The target is an antibiotic biosynthesis monooxygenase from Roseobacteraceae, and the binder is a 94-residue miniprotein.

Target: MILEIVRITVKEGTGDAFVQAMDEAMPLFKATEGCHGIEVLRSFEHPRHYFCLVKWDDVEAHTEKFQKSPDYKKLFNLIGATIEGEIETSHCEFLLRST

Starting binder: SKPLSEEEIKEIIEVAARVLEKDDMDLIYRFVEAAKDAGLSSKQLEQVVDSPYLDPDYIGDFQMIEHIHRQDYGPGPGGADAAALVAAAERLLQ

Predicted starting complex, target first:
Amino acid sequence: MILEIVRITVKEGTGDAFVQAMDEAMPLFKATEGCHGIEVLRSFEHPRHYFCLVKWDDVEAHTEKFQKSPDYKKLFNLIGATIEGEIETSHCEFLLRST
Amino acid sequence: SKPLSEEEIKEIIEVAARVLEKDDMDLIYRFVEAAKDAGLSSKQLEQVVDSPYLDPDYIGDFQMIEHIHRQDYGPGPGGADAAALVAAAERLLQ
């Protein structure tokens, strides 16, 4: 299990449209083999910064299954008009948990 | 990297649109690999996305292409000369 962390900056005034587009996109993630969930967050400090947190079986579930599927193109067609600048992506391992 | 000319931006839009119309992710990834081999930078693709010549219906597709290009998942090191790019583009569009 790994976490994909994505930071997306949206164009001024497009935050609600971005959230609506991501809500429509959630089934695309859930349908992908090895996806265990997605959360969409908005920064308090930077209101045009959004974070997508996606749990995958491994990096390849994201990069070889989702990103190579027609659903990846559908995702960008939903969100593309709202995006400003570079999308920053990181694949992270879980090291510590207070449980 | 050098800014793309107006003519270069229009040519990239035209050929990429023809690739995108095939609705084939393998072809899209091959196109991105060809662009990397030809020496196109992510910043040059950003010029295309931001240009006034891009049909709004293609903004998402071109942002996807730019994002794939920016990722370190493409072919190994080394580029192709201009002749290799032309040959690769011809094969992609046949």
């Amino acid at each position: 299990m790994i976490l994909e962390i994505v930071r997306i900056t949206v164009k001024e005034g497009t935050g609600d449209a971005f959230v609506q587009a991501m809500d429509e996109a959630m089934p695309l993630f859930k349908a992908t083999e090895g996806c265990h969930g997605i959360e969409v967050l908005r920064s308090f400090e930077h209101p045009r910064h959004y974070f997508c947190l996606v749990k995958w079986d491994d990096v390849e579930a994201h990069t070889e299954k989702f990103q190579k599927s027609p659903d990846y193109k559908k995702l960008f067609n939903l969100i593309g008009a709202t995006i400003e600048g570079e999308i920053e992506t990181s694949h992270c391992e879980f090291l510590l948990r207070s449980t | 990297s050098k800014p793309l000319s107006e003519e270069e931006i229009k040519e990239i839009i035209e050929v990429a649109a023809r690739v995108l119309e095939k609705d084939d992710m393998d072809l899209i990834y091959r196109f991105v690999e060809a662009a990397k081999d030809a020496g196109l930078s992510s910043k040059q693709l950003e010029q295309v996305v931001d240009s006034p010549y891009l049909d709004p219906d293609y903004i998402g597709d071109f942002q996807m292409i730019e994002h794939i290009h920016r990722q370190d998942y493409g072919p190994g090191p080394g580029g192709a000369d201009a002749a290799a790019l032309v040959a690769a583009a011809e094969r992609l569009l046949q």

Every structure here is modelled, and every effect on binding comes from a structure prediction model's own assessment of the interface, not from a lab measurement.

## Step 1: L20R

The first replacement swaps the leucine at position 20, on the binder's helix 1, for arginine. It ranks worse than the starting design, which stays the incumbent. L20 only grazes the target's K73, while R20 puts a second positive charge near that lysine. Repulsion between like charges is a likely reason. The binder's D61 also loses its hydrogen bond to target N77, though its Q71 gains one to target Q67.

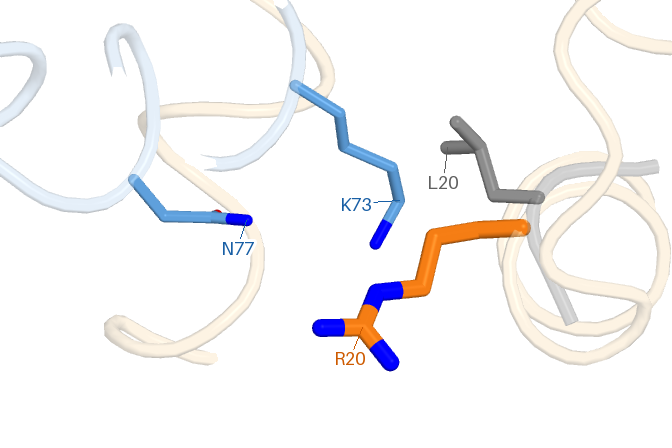
Close-up of L20R, with the old side chain in gray, the new one in orange and the target's K73 and N77 in blue. Only one of the repeated predictions is pictured each time, with dashes for its possible hydrogen bonds; the description keeps to bonds found in a majority of the models.

## Step 2: D61T

D61, on the binder's helix 4, becomes threonine. The variant ranks about level with the incumbent, which is kept. D61 forms a salt bridge with target K73 and a hydrogen bond to target N77; T61 keeps only the second. The binder's Q71 picks up a hydrogen bond to target Q67, which may help offset the lost charge pairing.

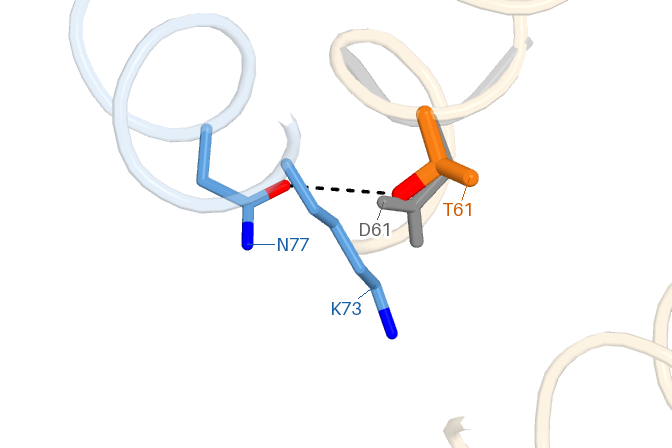
Close-up of D61T beside the target's K73 and N77.

## Step 3: M64F

Also on helix 4, M64 is replaced by phenylalanine. This one is predicted to bind far worse, so the incumbent stands. The new ring still packs against the target's Y72, K73 and F76, just as methionine does. Its neighbors fare less well: the binder's Q63 loses its packing on F76, and I68 loses its packing on Y72. Perhaps the rigid aromatic ring fits less easily here than a flexible methionine.

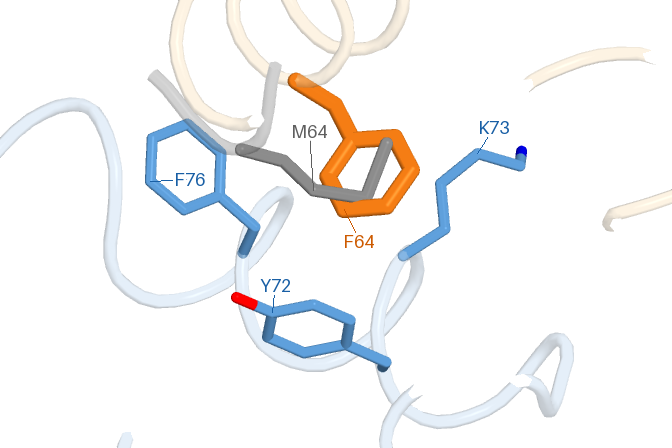
Close-up of M64F beside the target's Y72, K73 and F76.

## Step 4: G60L

G60 sits on helix 4, lightly touching target F76 and G80, and here it becomes leucine. The result ranks far worse and is dropped. The model finds no placement for L60 that it is confident in, so there are no new contacts to read. A plausible cause is size: glycine has no side chain, and leucine's is bulky.

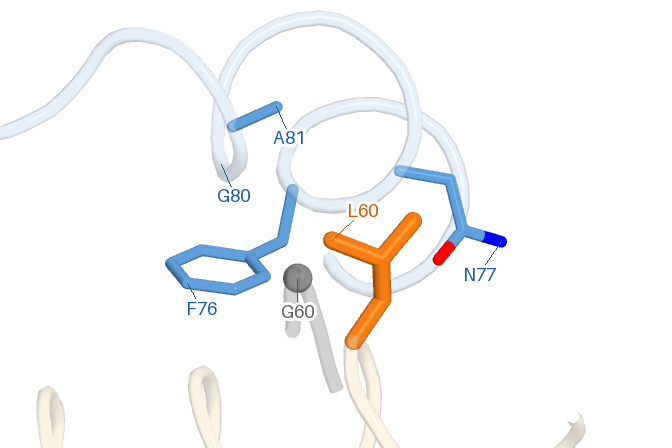
Close-up of G60L beside the target's F76, N77, G80 and A81.

## Step 5: Q63K

Q63, another helix 4 residue, is replaced by lysine. The variant is predicted to bind better and becomes the new incumbent. The contacts don't explain why. Q63 packs on target F76, G80 and I83 and hydrogen-bonds to the backbone of G80; K63 keeps only the packing on F76 and G80. On paper that is a loss.

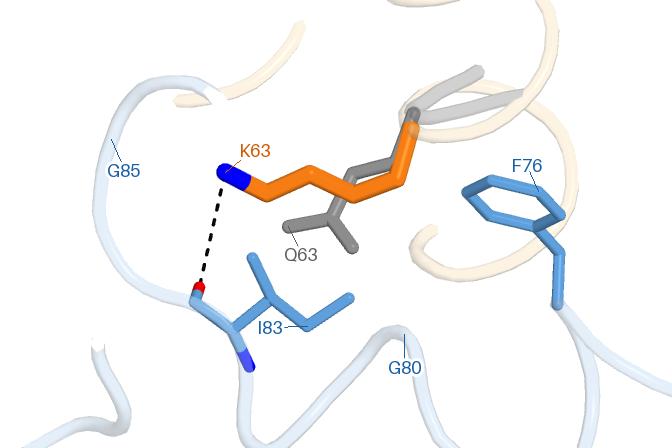
Close-up of Q63K beside the target's F76, G80, I83 and G85.

## Step 6: K63E

The same position now goes from lysine to glutamate, reversing its charge. The swap ranks about the same, and the incumbent keeps K63. E63 packs on target F76 and G80 as lysine does. Elsewhere, the binder's I59 gains packing on target A81, while D23 loses a salt bridge with K73. Since either charge does about equally well, a positive charge is probably not what matters at this position.

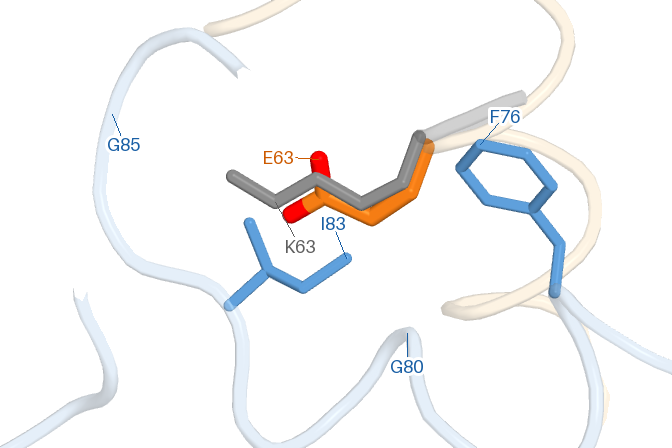
Close-up of K63E beside the target's F76, G80, I83 and G85.

## Step 7: D61L and M64E

Two helix 4 replacements come together: D61 to leucine and M64 to glutamate. The pair ranks far worse and is not kept. Neither new side chain gets a confident placement, so D61's polar contacts with target K73 and N77 and M64's packing on Y72, K73 and F76 all disappear from view. Charge in place of a greasy side chain, and the reverse next door, probably suits neither spot, but the two effects can't be separated.

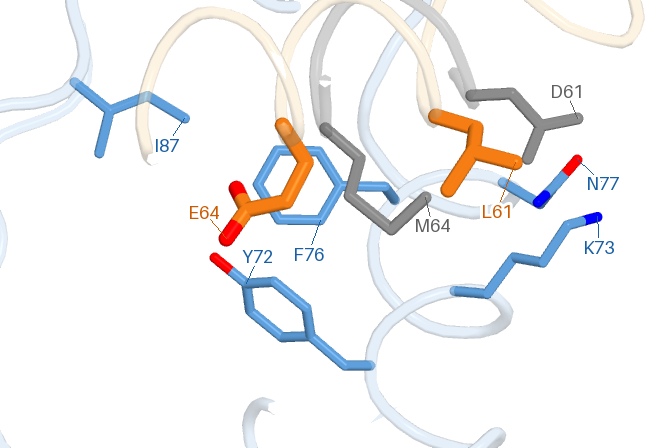
Close-up of D61L and M64E, with the variant laid onto the earlier design's pose, beside the target's Y72, K73, F76, N77 and I87.

## Step 8: R70K

R70, toward the end of helix 4, becomes lysine, so the positive charge stays. It ranks better than the incumbent and takes its place. Both side chains pack on target E86 and form a salt bridge with it, so the direct contacts give no reason for the gain. The one recorded change is nearby, where the binder's K63 now packs on target I83.

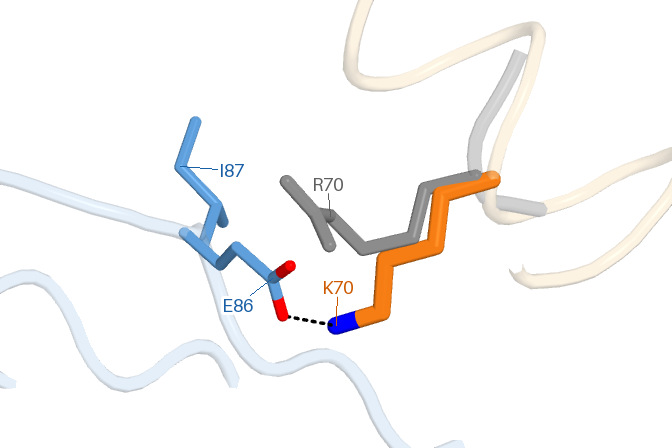
Close-up of R70K beside the target's E86 and I87.

## Step 9: D23L

D23 lies in a binder loop and is replaced by leucine. The variant is predicted to bind worse, and the incumbent is unchanged. D23 forms a salt bridge with target K73, whereas L23 only brushes that lysine. Losing an opposite charge beside K73 is the likely cost. The binder's M25 gains packing on target S69, but K63 gives up its contact with I83.

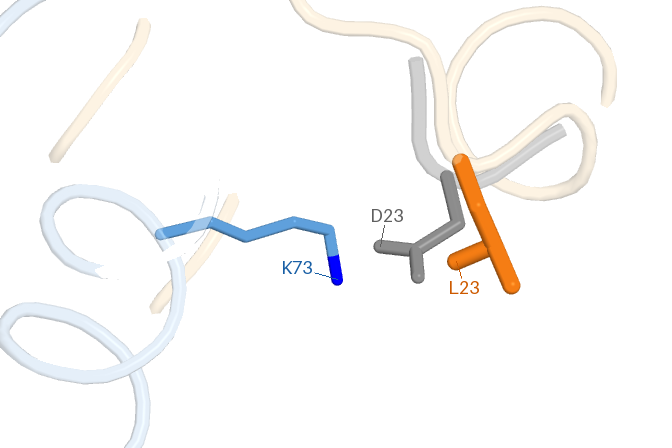
Close-up of D23L beside the target's K73.

## Step 10: G60S

G60 is tried again, this time as serine, a much smaller addition than leucine. It still ranks far worse, and glycine stays. S60 makes only the same kind of light contact with target F76, N77, G80 and A81. Around it, D61 loses its hydrogen bond to N77, and K63 loses both its packing on F76 and its hydrogen bond to the backbone of G85. Even a small side chain may be too much here.

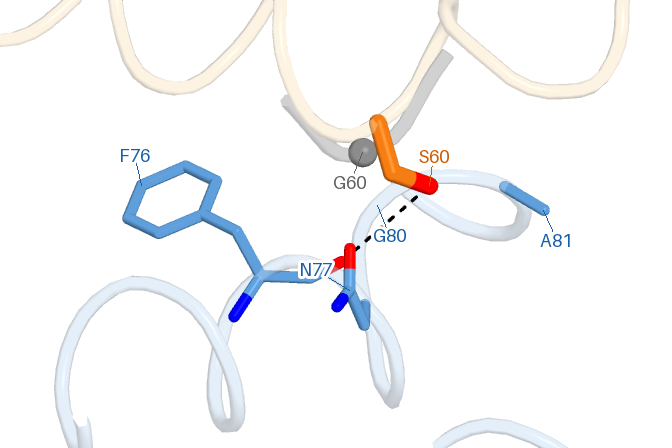
Close-up of G60S beside the target's F76, N77, G80 and A81.

## Step 11: I59L and K63Q

On helix 4, I59 becomes leucine while K63 returns to glutamine. Together they rank worse, so neither is carried forward. L59 merely skims target G80 and A81, where I59 packs on A81. Q63 keeps its packing on F76 and G80 but loses I83, and its hydrogen bond moves from the backbone of G85 to that of G80. The weaker packing may contribute, though the pair doesn't show which replacement costs more.

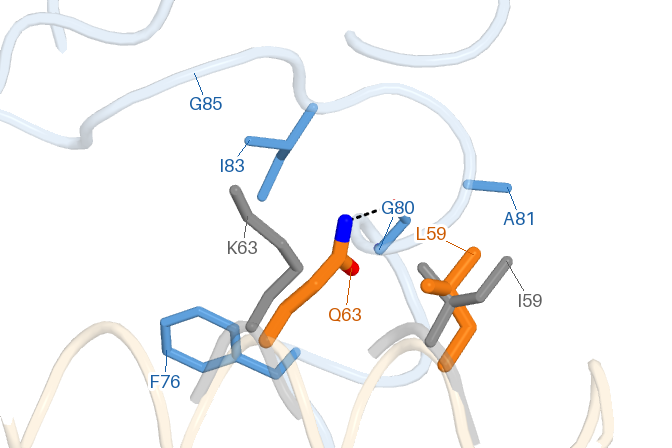
Close-up of I59L and K63Q beside the target's F76, G80, A81, I83 and G85.

## Step 12: Y29H

On helix 2, Y29 is swapped for histidine. It is predicted to bind worse, and tyrosine remains. H29 keeps the hydrogen bond to the backbone of target Q67 and the packing on K68, but no longer packs on Q67. Histidine's smaller, more polar ring probably covers this patch less well. The binder's M25 gains packing on S69 and K73, which evidently doesn't make up the difference.

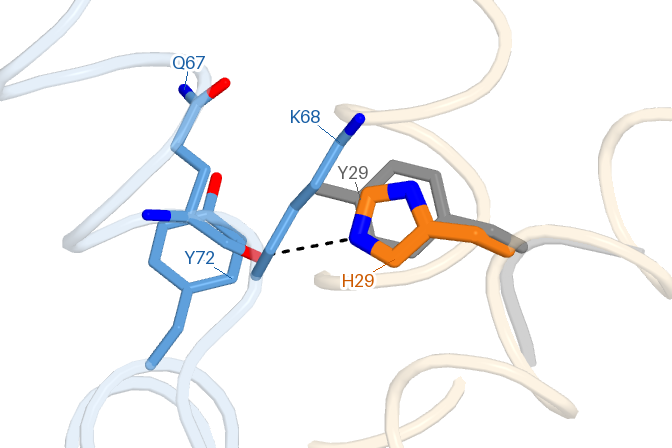
Close-up of Y29H beside the target's Q67, K68 and Y72.

## Step 13: L20V and G79E

This step pairs L20V on helix 1 with G79E in a loop. The double variant ranks better and becomes the incumbent. The contacts offer no explanation: V20 touches target K73 as lightly as leucine does, and position 79 has no steady target contact before or after. The credit belongs to the pair, since neither replacement is tested alone.

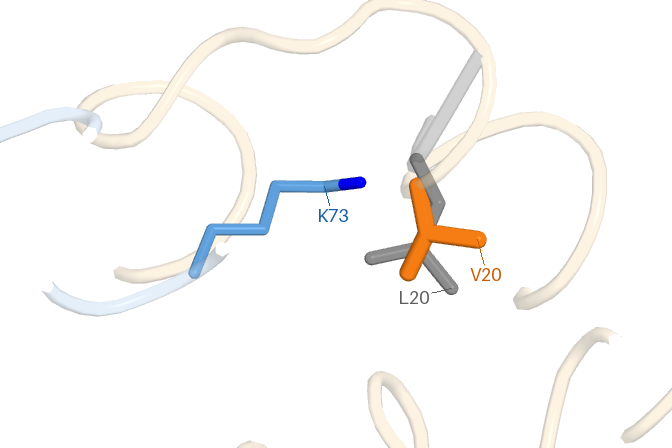
Close-up of L20V beside the target's K73.

## Step 14: D23R and M25Q

D23 becomes arginine, and M25, at the start of the nearby helix 2, becomes glutamine. The pair ranks far worse and is discarded. R23 replaces a salt bridge to target K73 with a like charge, which plausibly hurts. Q25 actually gains contacts, packing on K68 and S69 and hydrogen-bonding to the backbone of Q67. The binder's I28, however, loses its packing on K73.

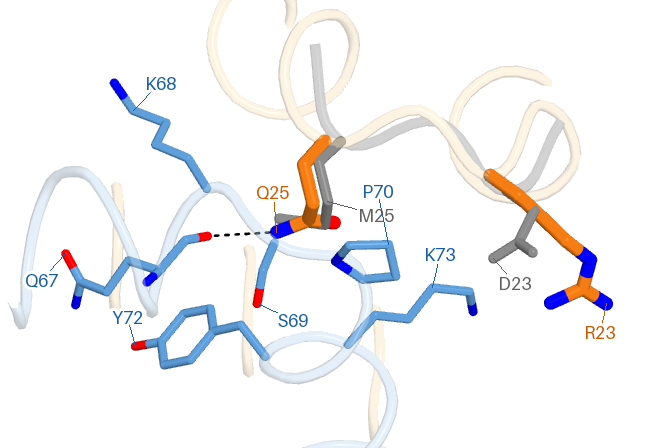
Close-up of D23R and M25Q beside the target's Q67, K68, S69, P70, Y72 and K73.

## Step 15: K63Y and P77S

K63 is replaced by tyrosine, along with P77S in a loop. The combination is predicted to bind worse, and the incumbent stays. Y63 still packs on target F76 and I83 but loses G80 and the hydrogen bond to the backbone of G85, and the binder's I59 loses its packing on A81. The bulky ring may disturb its surroundings. Position 77 has no steady target contact either way, so its share is unclear.

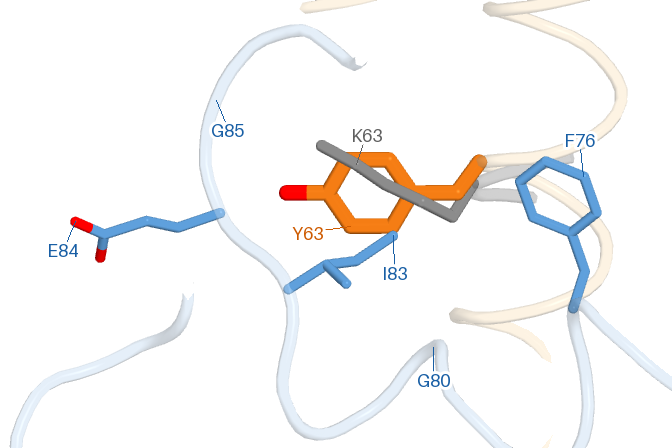
Close-up of K63Y beside the target's F76, G80, I83, E84 and G85.

## Step 16: Q71Y

Q71, near the end of helix 4, becomes tyrosine. It ranks far worse, so glutamine is kept. Q71 hydrogen-bonds to target Q67; Y71 packs on T89 instead. The binder's I59 loses A81, and its E46 and E66 now sit close to target E86, negative beside negative. That repulsion may be part of the cost.

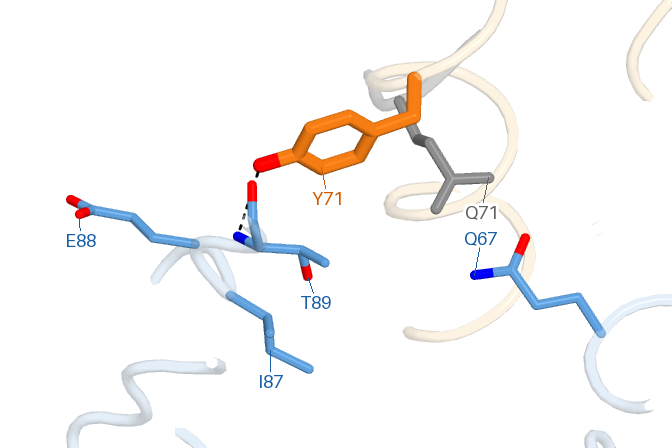
Close-up of Q71Y beside the target's Q67, I87, E88 and T89.

## Step 17: Q71T

The same glutamine is now replaced by threonine. This ranks worse too, though by less than tyrosine did, and the incumbent holds. T71 has no steady target contact, so the hydrogen bond to target Q67 is gone. Threonine is polar but shorter, which probably leaves it unable to reach.

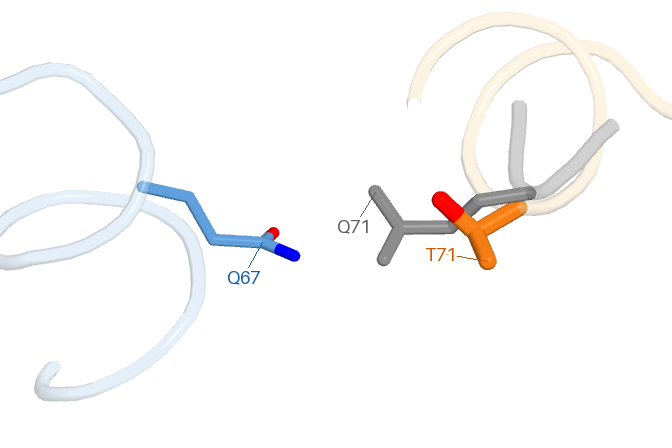
Close-up of Q71T beside the target's Q67.

## Step 18: I28V and K70Y

I28 on helix 2 becomes valine, and K70 on helix 4 becomes tyrosine. The pair ranks about even with the incumbent, which is retained. V28 loses the packing on target K73. Y70 gives up the salt bridge with E86 but packs on E86 and E88 and hydrogen-bonds to E88. These gains may balance the losses, but the two replacements can't be judged separately.

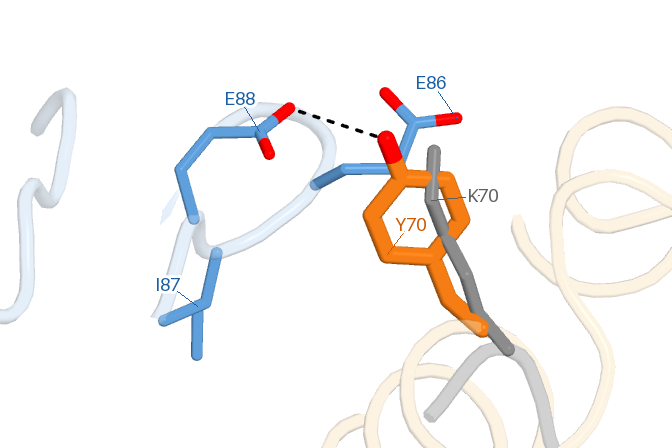
Close-up of K70Y beside the target's E86, I87 and E88.

## Step 19: D23W

D23 becomes tryptophan. The variant ranks worse, and aspartate stays. W23 packs on target K73 and K74, more surface than before, but the salt bridge with K73 is lost, as is the hydrogen bond from the binder's Q71 to Q67. Here added bulk does not seem to replace a negative charge.

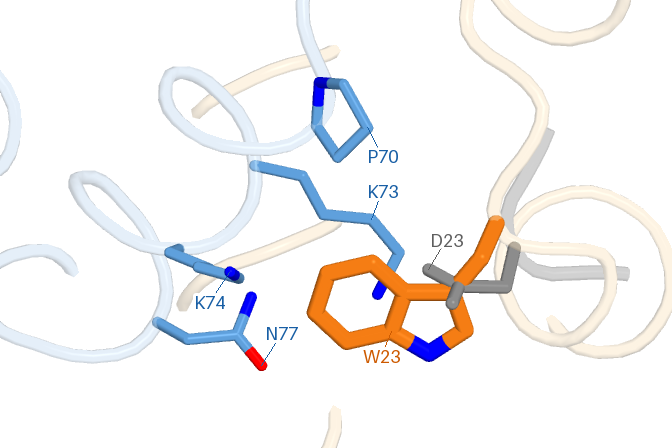
Close-up of D23W beside the target's P70, K73, K74 and N77.

## The final design

The overall best is the starting design plus L20V, Q63K, R70K and G79E. It is predicted to bind far better than the start.

Final binder: SKPLSEEEIKEIIEVAARVVEKDDMDLIYRFVEAAKDAGLSSKQLEQVVDSPYLDPDYIGDFKMIEHIHKQDYGPGPGEADAAALVAAAERLLQ

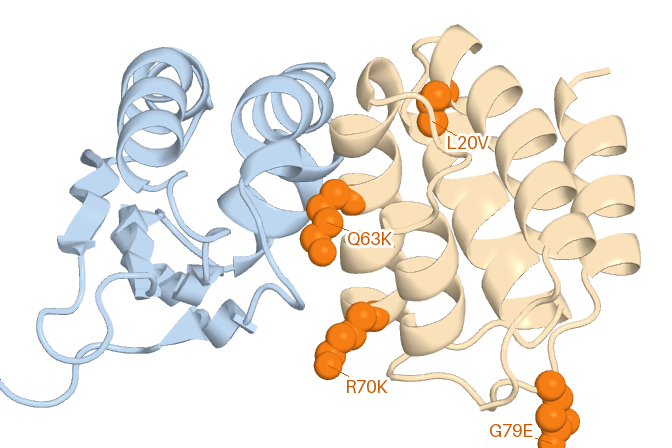
The whole final complex, with the target in pale blue, the binder in pale orange and the side chains that differ from the start as orange spheres.

## What this target wants from a binder

The predictions favor a binder whose helix 4 lies along the target's Y72, K73, F76 and G80, with helix 2 covering Q67 and K68. Near K73, they favor negative charge and disfavor positive. D23 ranks ahead of leucine and tryptophan, and of arginine tested alongside M25Q. D61 is more forgiving, since threonine does about as well.

M64 should stay flexible and greasy: phenylalanine ranks far worse, as does glutamate paired with D61L. Position 60 should stay glycine, because both larger side chains tried there rank far worse. Y29 is favored over histidine, and Q71, which can reach Q67, over tyrosine or threonine.

At position 63, lysine and glutamate rank alike. Lysine beats glutamine in a direct swap, while tyrosine is seen only in a losing pair. At position 70, lysine beats arginine opposite E86, and tyrosine holds level only alongside I28V. The benefit of L20V with G79E remains shared and unexplained, but arginine at position 20 is best avoided.